# A nanobody against a PqqD family protein

This site on a PqqD family protein from Eubacteriales poses a mixed chemical problem. Nonpolar side chains lie between a strand and neighbouring helices, bordered by both acidic and basic residues. A binder must cover the oily surface while satisfying the polar groups around it.

Target sequence: MKLSPNFLIHVQDDEHLLIPVSDAKFSGVVRGNKTFGAIISCLKDETTEEGIVESLKAQFEGADEEVIKADVAKALSELRKIEAITD

Starting nanobody: QVKLQQSGGGLVQPGGSLRLSCAASESINGLLSRGWYRQAPGNQRELVATIYSDGRIIYADSVKGRFTISRDNAKNTVYLQMNNLEPGDTAVYYCNLLLLATSSFVYDYWGQGTQVTVSS

This is the structural model for those sequences.
Amino acid sequence: MKLSPNFLIHVQDDEHLLIPVSDAKFSGVVRGNKTFGAIISCLKDETTEEGIVESLKAQFEGADEEVIKADVAKALSELRKIEAITD
Amino acid sequence: QVKLQQSGGGLVQPGGSLRLSCAASESINGLLSRGWYRQAPGNQRELVATIYSDGRIIYADSVKGRFTISRDNAKNTVYLQMNNLEPGDTAVYYCNLLLLATSSFVYDYWGQGTQVTVSS
């Protein structure tokens, strides 16, 4: 899986954005925190759900692995609903 | 996908009234807030009014007492009643809808914009 080419990543201050471009059907903007930013950064290249979880574990020292897994699963589920992920 | 359709607006004389409407294309779960922003040429976009899902309302100081935000949840619609309009209210008005997606991110939806012109 990776980020759809119909979305751009933009970071300003502490906000991590997904901005739809060109042919995207999604008409809003996605705004998220540092956890969201870490997830979408992993999606810049081909990856897996497990690969994203391992990357977050490395970036967020002391974080509960089960919390990371749940957050990643929810994030990917929502991003698929807006067609932000391609396989 | 949620889409926002704005209506209302137009040209009005000082002291006049207009009502803006913004309808969502479908029923919305996880709604955090609905609101109105405006942008005049050469200015940054500014908040006009927001109504939160719990019913709290915030107005910009410049519109307090003249503008009223309201909602009709059955129609998935938010309204802005604008009374005693002034030339300084001339702007493009955008409706905004904030939707909780997860604990780490939200969806921020914007309407297409509606021109309001108050001319002397």

Nothing was tested at the bench, so all structures and changes in binding are computational predictions. Residues are numbered sequentially along each chain, without an antibody numbering scheme.

The starting nanobody bound mainly through CDR3 in the model. The backbones of its Ser104, Val106 and Asp108 hydrogen-bonded to those of target Asn33, Arg31 and Val29, while its N-terminus lay beside target Phe26 and Ser27. Each trial added mutations to the baseline, the best design up to that point.

## Trial 1: Y107K

Tyr107, in CDR3, rested against target Phe26, Val30 and Ile82 and hydrogen-bonded to the backbone of Glu78. With lysine there, computed binding went down sharply. No reliable complex emerged, probably because a thin, charged chain is a poor substitute for a ring among nonpolar residues.

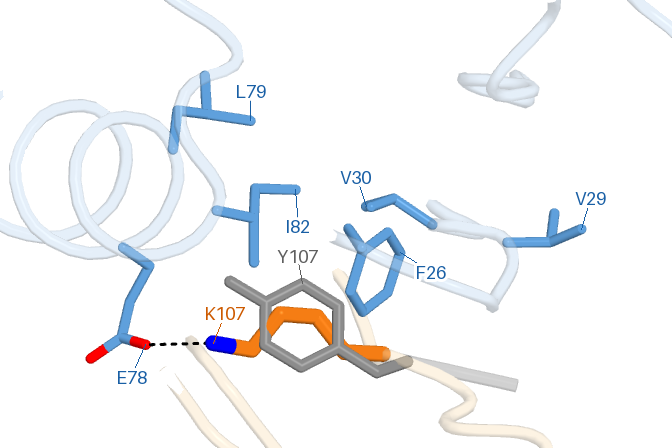
Y107K near target Phe26, Val30, Glu78 and Ile82, with the old side chain gray, the new one orange and target residues blue. These views use one predicted model apiece and draw its polar contacts as dashes; the text goes by what most predictions agree on, which may be fewer bonds.

## Trial 2: Y107R

Arginine replaced the same tyrosine beside target Phe26, Val30 and Ile82. Computed binding again fell steeply, and the binder's placement became uncertain. Arginine has a flat end group and could in principle pair with target Glu78, but that apparently did not make up for losing the ring.

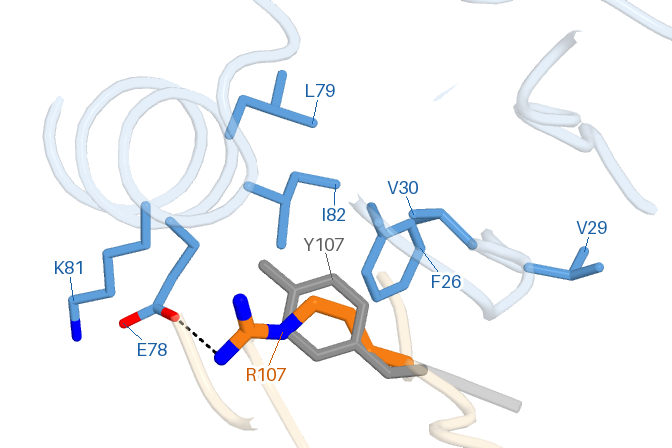
Y107R among target Phe26, Val30, Glu78, Lys81 and Ile82.

## Trial 3: F105Q and Y107W

Phe105, also in CDR3, sat in a pocket formed by target Val30, Phe36, Ala75, Glu78 and Leu79. It became glutamine, and neighbouring Tyr107 became tryptophan. The pair sent computed binding far down, leaving no dependable pose. A polar amide in that largely nonpolar pocket is a plausible cause, though the larger ring at 107 may have contributed.

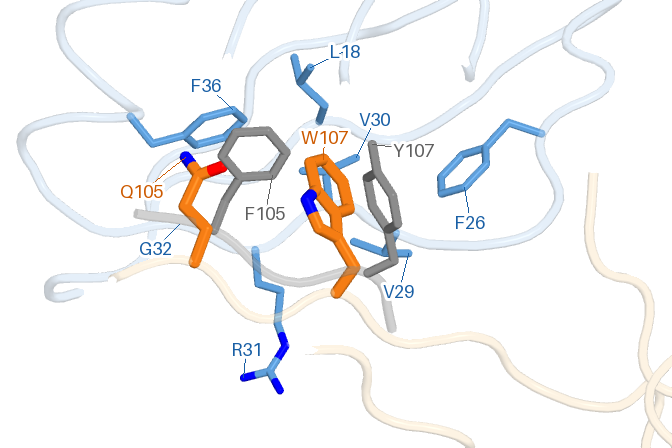
F105Q and Y107W laid onto the earlier pose, with target Phe26, Val30 and Phe36.

## Trial 4: S104L, F105S and Y107F

Ser104, whose backbone bonded to target Asn33, became leucine. The pocket residue Phe105 became serine, and Tyr107 lost the hydroxyl it held near target Glu78. A large drop in computed binding followed, with no trustworthy interface. Serine would leave the pocket mostly empty, but the effects of the three mutations could not be separated.

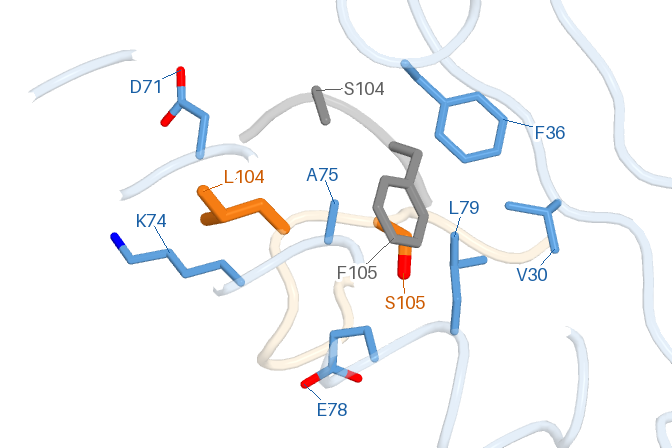
F105S and S104L laid onto the earlier pose, near target Phe36, Asp71, Ala75 and Leu79.

## Trial 5: S104T, Y107F and Y109F

Ser104, beside target Asn33, became threonine, while Tyr107 and Tyr109, both touching target Phe26, became phenylalanines. Computed binding held about level, and the baseline stayed.

Thr104 kept the backbone bond and leaned against Asn33 and Thr35. Phe107 lost the hydrogen bond but still met Phe26, Val30, Glu78 and Ile82, and Phe109 touched Phe26 and Gly28. The rings seemed to matter more than their hydroxyls, although small gains and losses may have cancelled.

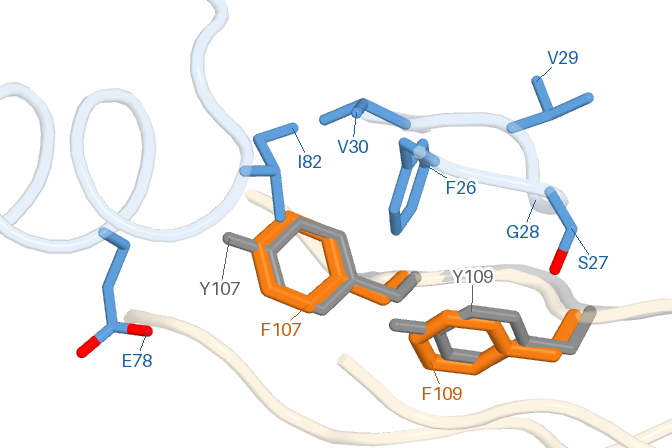
Y107F and Y109F with target Phe26, Gly28, Val30, Glu78 and Ile82.

## Trial 6: A101T, F105L and Y107L

Ala101, which only grazed target Glu78, became threonine. Leucines replaced Phe105 and Tyr107, the rings flanking target Val30. Computed binding dropped heavily, and the complex was no longer well defined. Leucine is nonpolar but smaller and not flat, so hydrophobicity alone may be insufficient here; an effect of Thr101 could not be excluded.

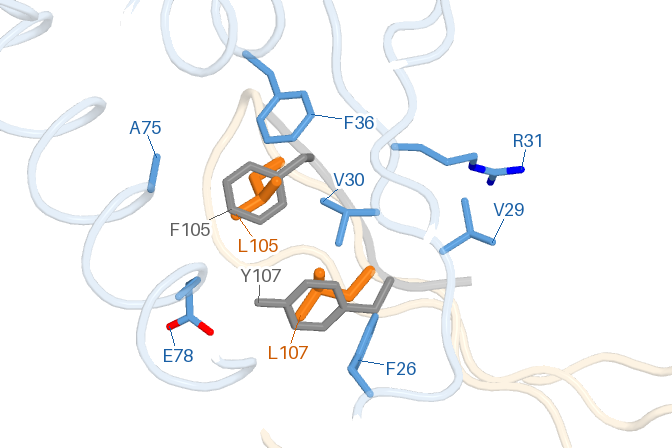
F105L and Y107L near target Phe26, Val30, Phe36 and Ala75.

## Trial 7: D108Q

Asp108 lay against target Val29, bonded to its backbone and formed a salt bridge with Arg31. Glutamine made computed binding go up, and D108Q entered the baseline.

Gln108 kept the backbone bond, hydrogen-bonded to Arg31 and lay along its side chain. The longer residue may have fitted Arg31 better, and an exposed salt bridge often contributes little because water competes for both charges.

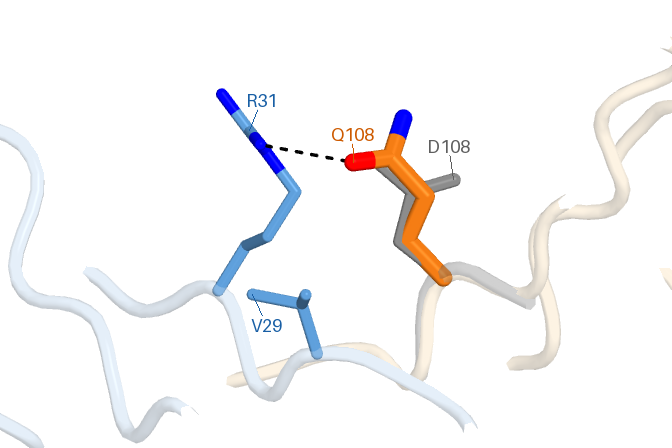
D108Q beside target Val29 and Arg31.

## Trial 8: Y52F

Tyr52, in CDR2, had no consistent contact with the target. Removing its hydroxyl nevertheless drove computed binding far down and left the pose unresolved. The contacts did not explain this, though an effect on the nanobody's own loops is possible.

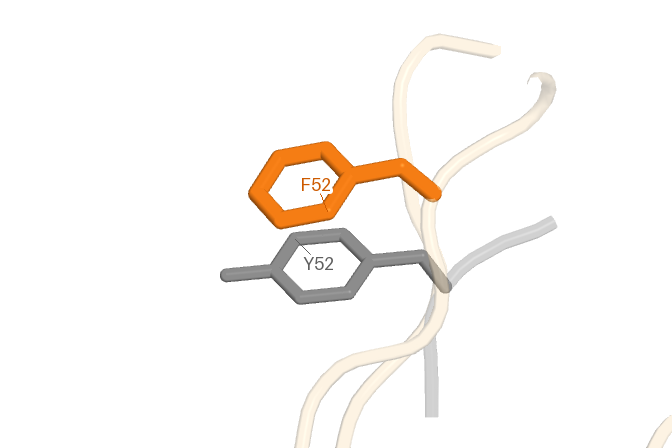
Y52F, with no target residue close enough to be drawn.

## Trial 9: S104K

In this baseline, Ser104 touched target Thr35 and Phe36 as well as bonding to the Asn33 backbone. Lysine took computed binding down by a wide margin, with no credible pose. Although target Asp71 was nearby, a long charged chain may not have fitted a spot that had accepted threonine.

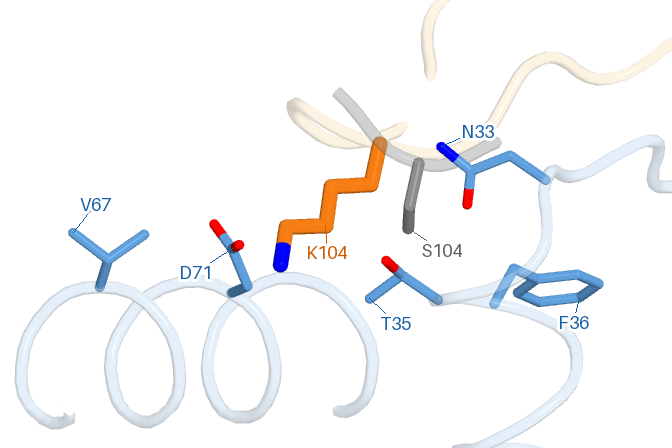
S104K laid onto the earlier pose, with target Asn33, Thr35, Phe36 and Asp71.

## Trial 10: S103Y, F105I and V106T

Ser103, in faint contact with target Asn33 and Asp71, became tyrosine. Phe105 in the pocket became isoleucine, and Val106, backbone-bonded to target Arg31, became threonine. Computed binding fell a long way, and no stable arrangement was predicted. Isoleucine probably filled the pocket less well, but the other mutations may have added to the loss.

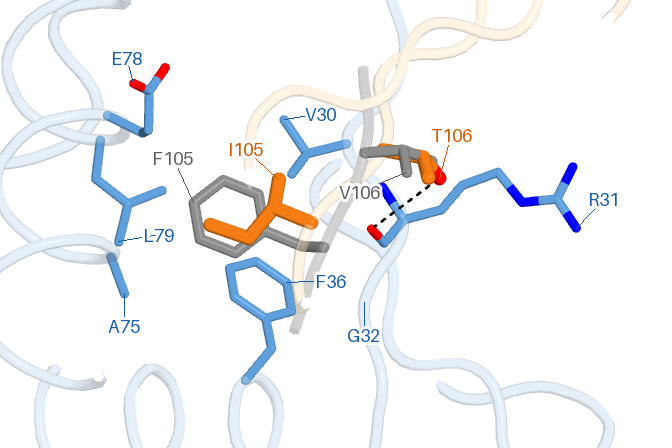
F105I and V106T near target Val30, Arg31, Phe36 and Leu79.

## Trial 11: F105W and V106F

Both the pocket residue Phe105 and Val106, opposite target Arg31, were enlarged. The result was a steep fall in computed binding, without a convincing complex. Tryptophan may have been too big for the space between target Val30, Phe36 and Leu79, though it was not tried alone.

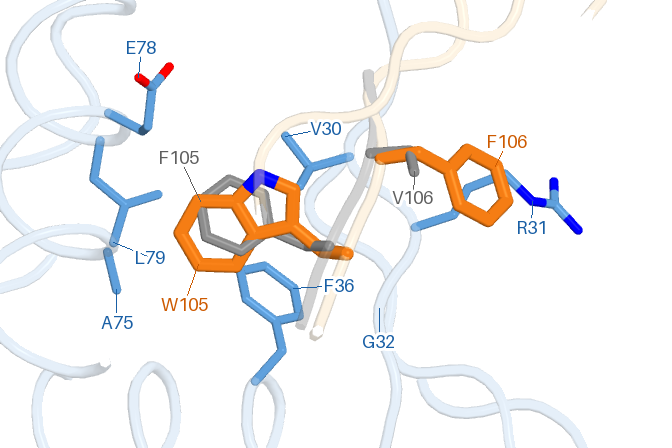
F105W and V106F with target Val30, Arg31, Phe36 and Leu79.

## Trial 12: T102I, S104G and Y109H

Isoleucine replaced Thr102, which touched target Lys74 and Glu78. Glycine replaced Ser104 beside Asn33, Thr35 and Phe36, and histidine replaced Tyr109 against Phe26 and Gly28. Computed binding went far down, and the docking became unreliable. Glycine could have loosened the loop, and the other mutations altered polarity at the rim, but no single cause was established.

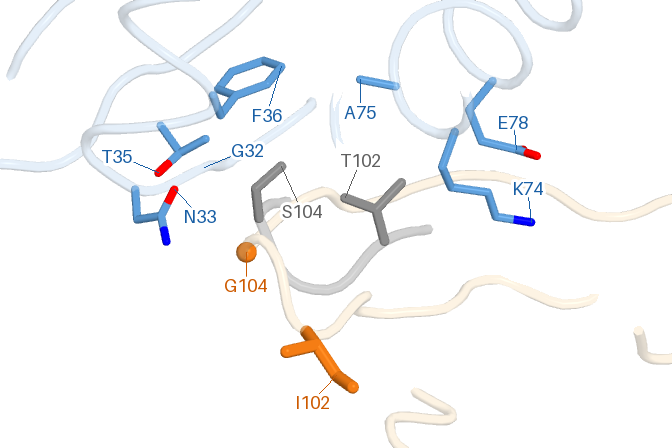
S104G and T102I near target Asn33, Thr35, Lys74 and Glu78.

## Trial 13: S103R, S104N and V106Y

Ser103, which just brushed target Asn33 and Asp71, became arginine. Ser104 and Val106, backbone partners of target Asn33 and Arg31, became asparagine and tyrosine. Together they raised computed binding, and all three were carried forward.

Arg103 formed a salt bridge with Asp71. Asn104 hydrogen-bonded to Asn33 and Asp71 and touched Thr35. Tyr106 lay against Arg31 and reached Glu15 with a hydrogen bond. The backbone pairing survived, so the gain probably came from adding polar partners around an intact core, with each mutation's share unknown.

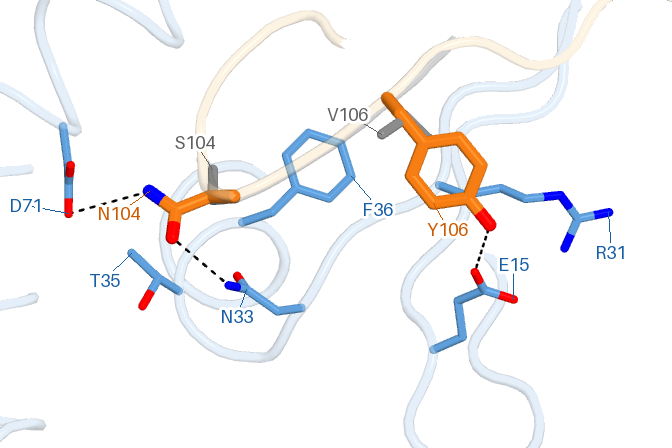
S104N and V106Y with target Glu15, Arg31, Asn33, Thr35 and Asp71.

## Trial 14: Q108E

Gln108, hydrogen-bonded to target Arg31 and the Val29 backbone, became glutamate. Computed binding was essentially unchanged, so glutamine remained.

Glu108 kept the backbone bond and the close contact with Arg31 and restored a salt bridge, while binder Gln1 lost a hydrogen bond to the target Ser27 backbone. Since glutamate and glutamine performed alike, their shared length seems a better explanation than charge for the earlier gain over aspartate.

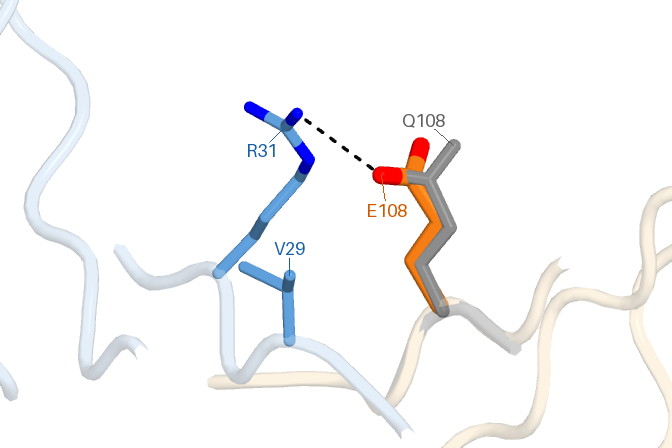
Q108E beside target Val29 and Arg31.

## Trial 15: R103N and Y107F

Asparagine replaced Arg103, the partner of target Asp71. Phenylalanine replaced Tyr107, which by now hydrogen-bonded to both the backbone and the side chain of target Glu78. Computed binding went down.

Asn103 merely skimmed Asn33, and Phe107 kept its nonpolar contacts without the hydrogen bonds. Binder Ala101 settled against Glu78, and Gln1 lost its bond to Ser27. Because Y107F had been tolerated in trial 5, the missing salt bridge is the likelier cause, though the hydroxyl may have mattered more in this baseline.

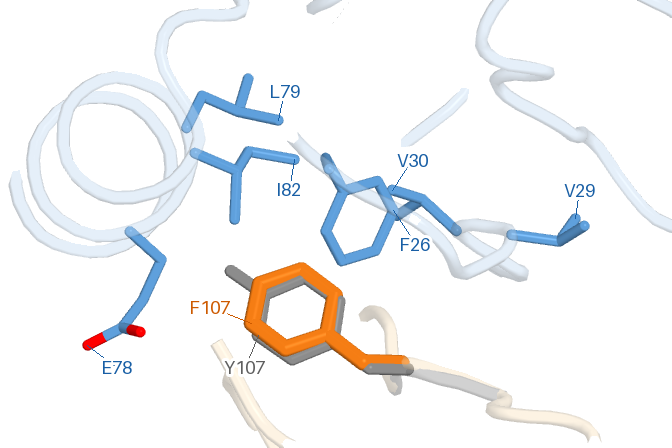
Y107F among target Phe26, Val30, Glu78 and Ile82.

## Trial 16: F105I

This time isoleucine alone replaced Phe105 among target Val30, Phe36, Ala75, Glu78 and Leu79. It lowered computed binding.

Ile105 reached only Phe36 and Ala75. Binder Tyr106 also lost its bond to Glu15, while Ala101 gained contact with Glu78. The shorter, branched side chain apparently could not span the pocket as the ring had.

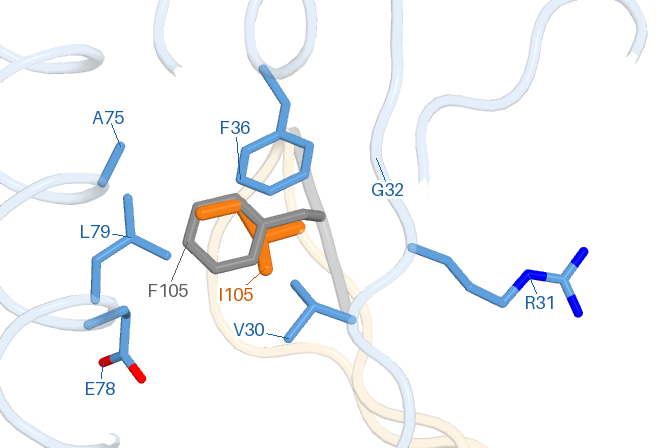
F105I with target Val30, Phe36, Ala75, Glu78 and Leu79.

## Trial 17: Y107W

Tryptophan alone replaced Tyr107, which covered target Phe26, Val30 and Ile82 and bonded to Glu78. Computed binding declined.

Trp107 touched the same residues but made no hydrogen bond to Glu78. The larger ring reached no new partner and may have fitted less comfortably than a six-membered one.

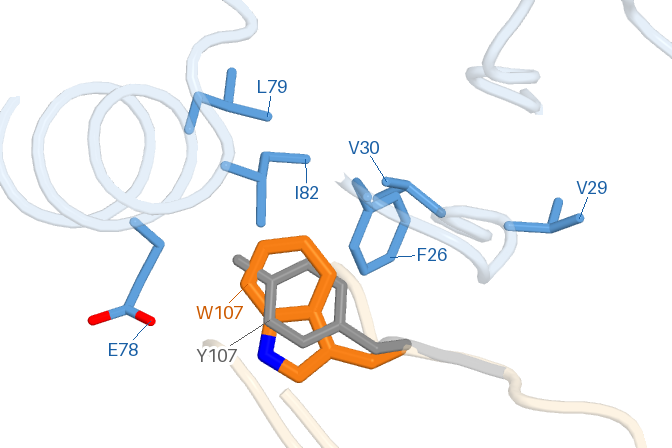
Y107W against target Phe26, Val30, Glu78 and Ile82.

## Trial 18: F105K

Lysine replaced Phe105 in the pocket lined by target Val30, Phe36 and Leu79. Computed binding plunged, and no pose could be trusted. Burying a charge probably cost much more than the incomplete filling seen with isoleucine, even with target Glu78 at the edge.

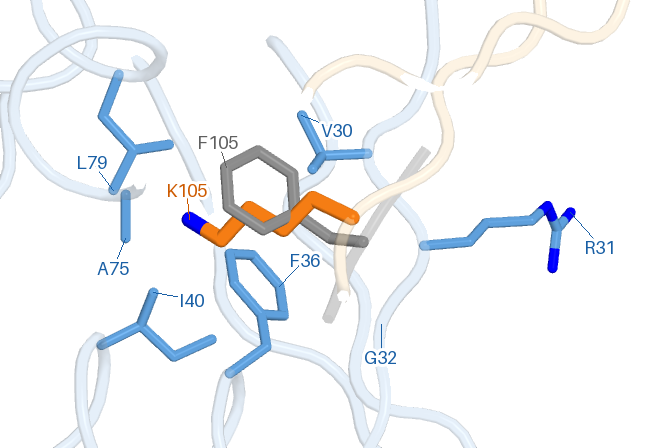
F105K laid onto the earlier pose, near target Val30, Phe36, Ala75 and Leu79.

## Trial 19: L31V and L32I

Binder Leu31 and Leu32, in CDR1, had no lasting contact with the target. With valine and isoleucine in their places, computed binding went up, and both were kept. Neither new residue made steady contact either, so the interface offered no explanation. They may have influenced how CDR3 was supported.

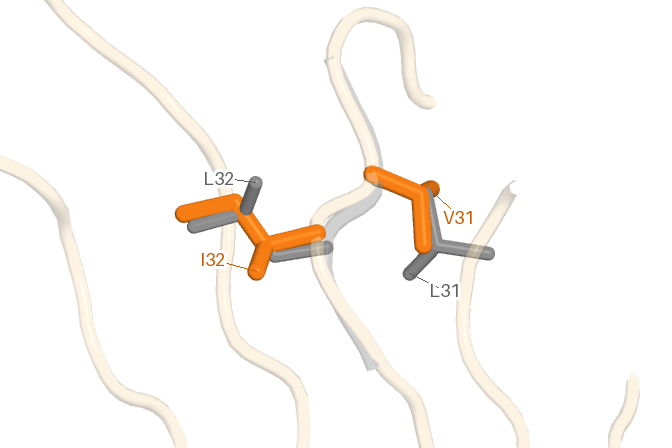
L31V and L32I, with no target residue near enough to be drawn.

## The resulting design

The best design carried L31V, L32I, S103R, S104N, V106Y and D108Q. Its computed binding was far above that of the start, and its interface was predicted with confidence.

Final nanobody: QVKLQQSGGGLVQPGGSLRLSCAASESINGVISRGWYRQAPGNQRELVATIYSDGRIIYADSVKGRFTISRDNAKNTVYLQMNNLEPGDTAVYYCNLLLLATRNFYYQYWGQGTQVTVSS

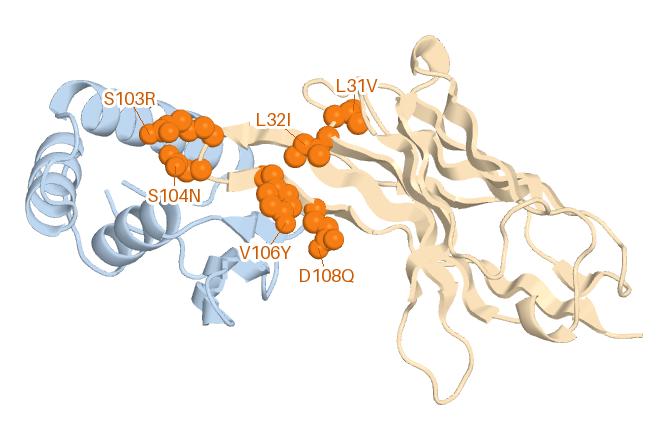
The whole final complex, with the target pale blue, the binder pale orange and side chains that differ from the start as orange spheres.

## What this target wants from a binder

The predictions favor a CDR3 whose backbone pairs with target Val29, Arg31 and Asn33 and presents two rings to the adjoining nonpolar surface. Binder position 105 did best as phenylalanine, filling the pocket at Val30, Phe36, Ala75 and Leu79. Position 107 did best with a six-membered ring against Phe26, Val30 and Ile82, with tyrosine also bonding to Glu78. Position 109 accepted tyrosine or phenylalanine beside Phe26.

Around this core, the models favor Arg103 and Asn104 facing target Asp71 and Tyr106 reaching Glu15, a set that was introduced together. At 108 they favor glutamine or glutamate, long enough to lie along target Arg31.

The predictions argue against positive charge or tryptophan at 107, isoleucine or lysine at 105, and lysine at 104. They also favor keeping Tyr52 and using Val31 with Ile32, so binder residues away from the interface should not be assumed free to change.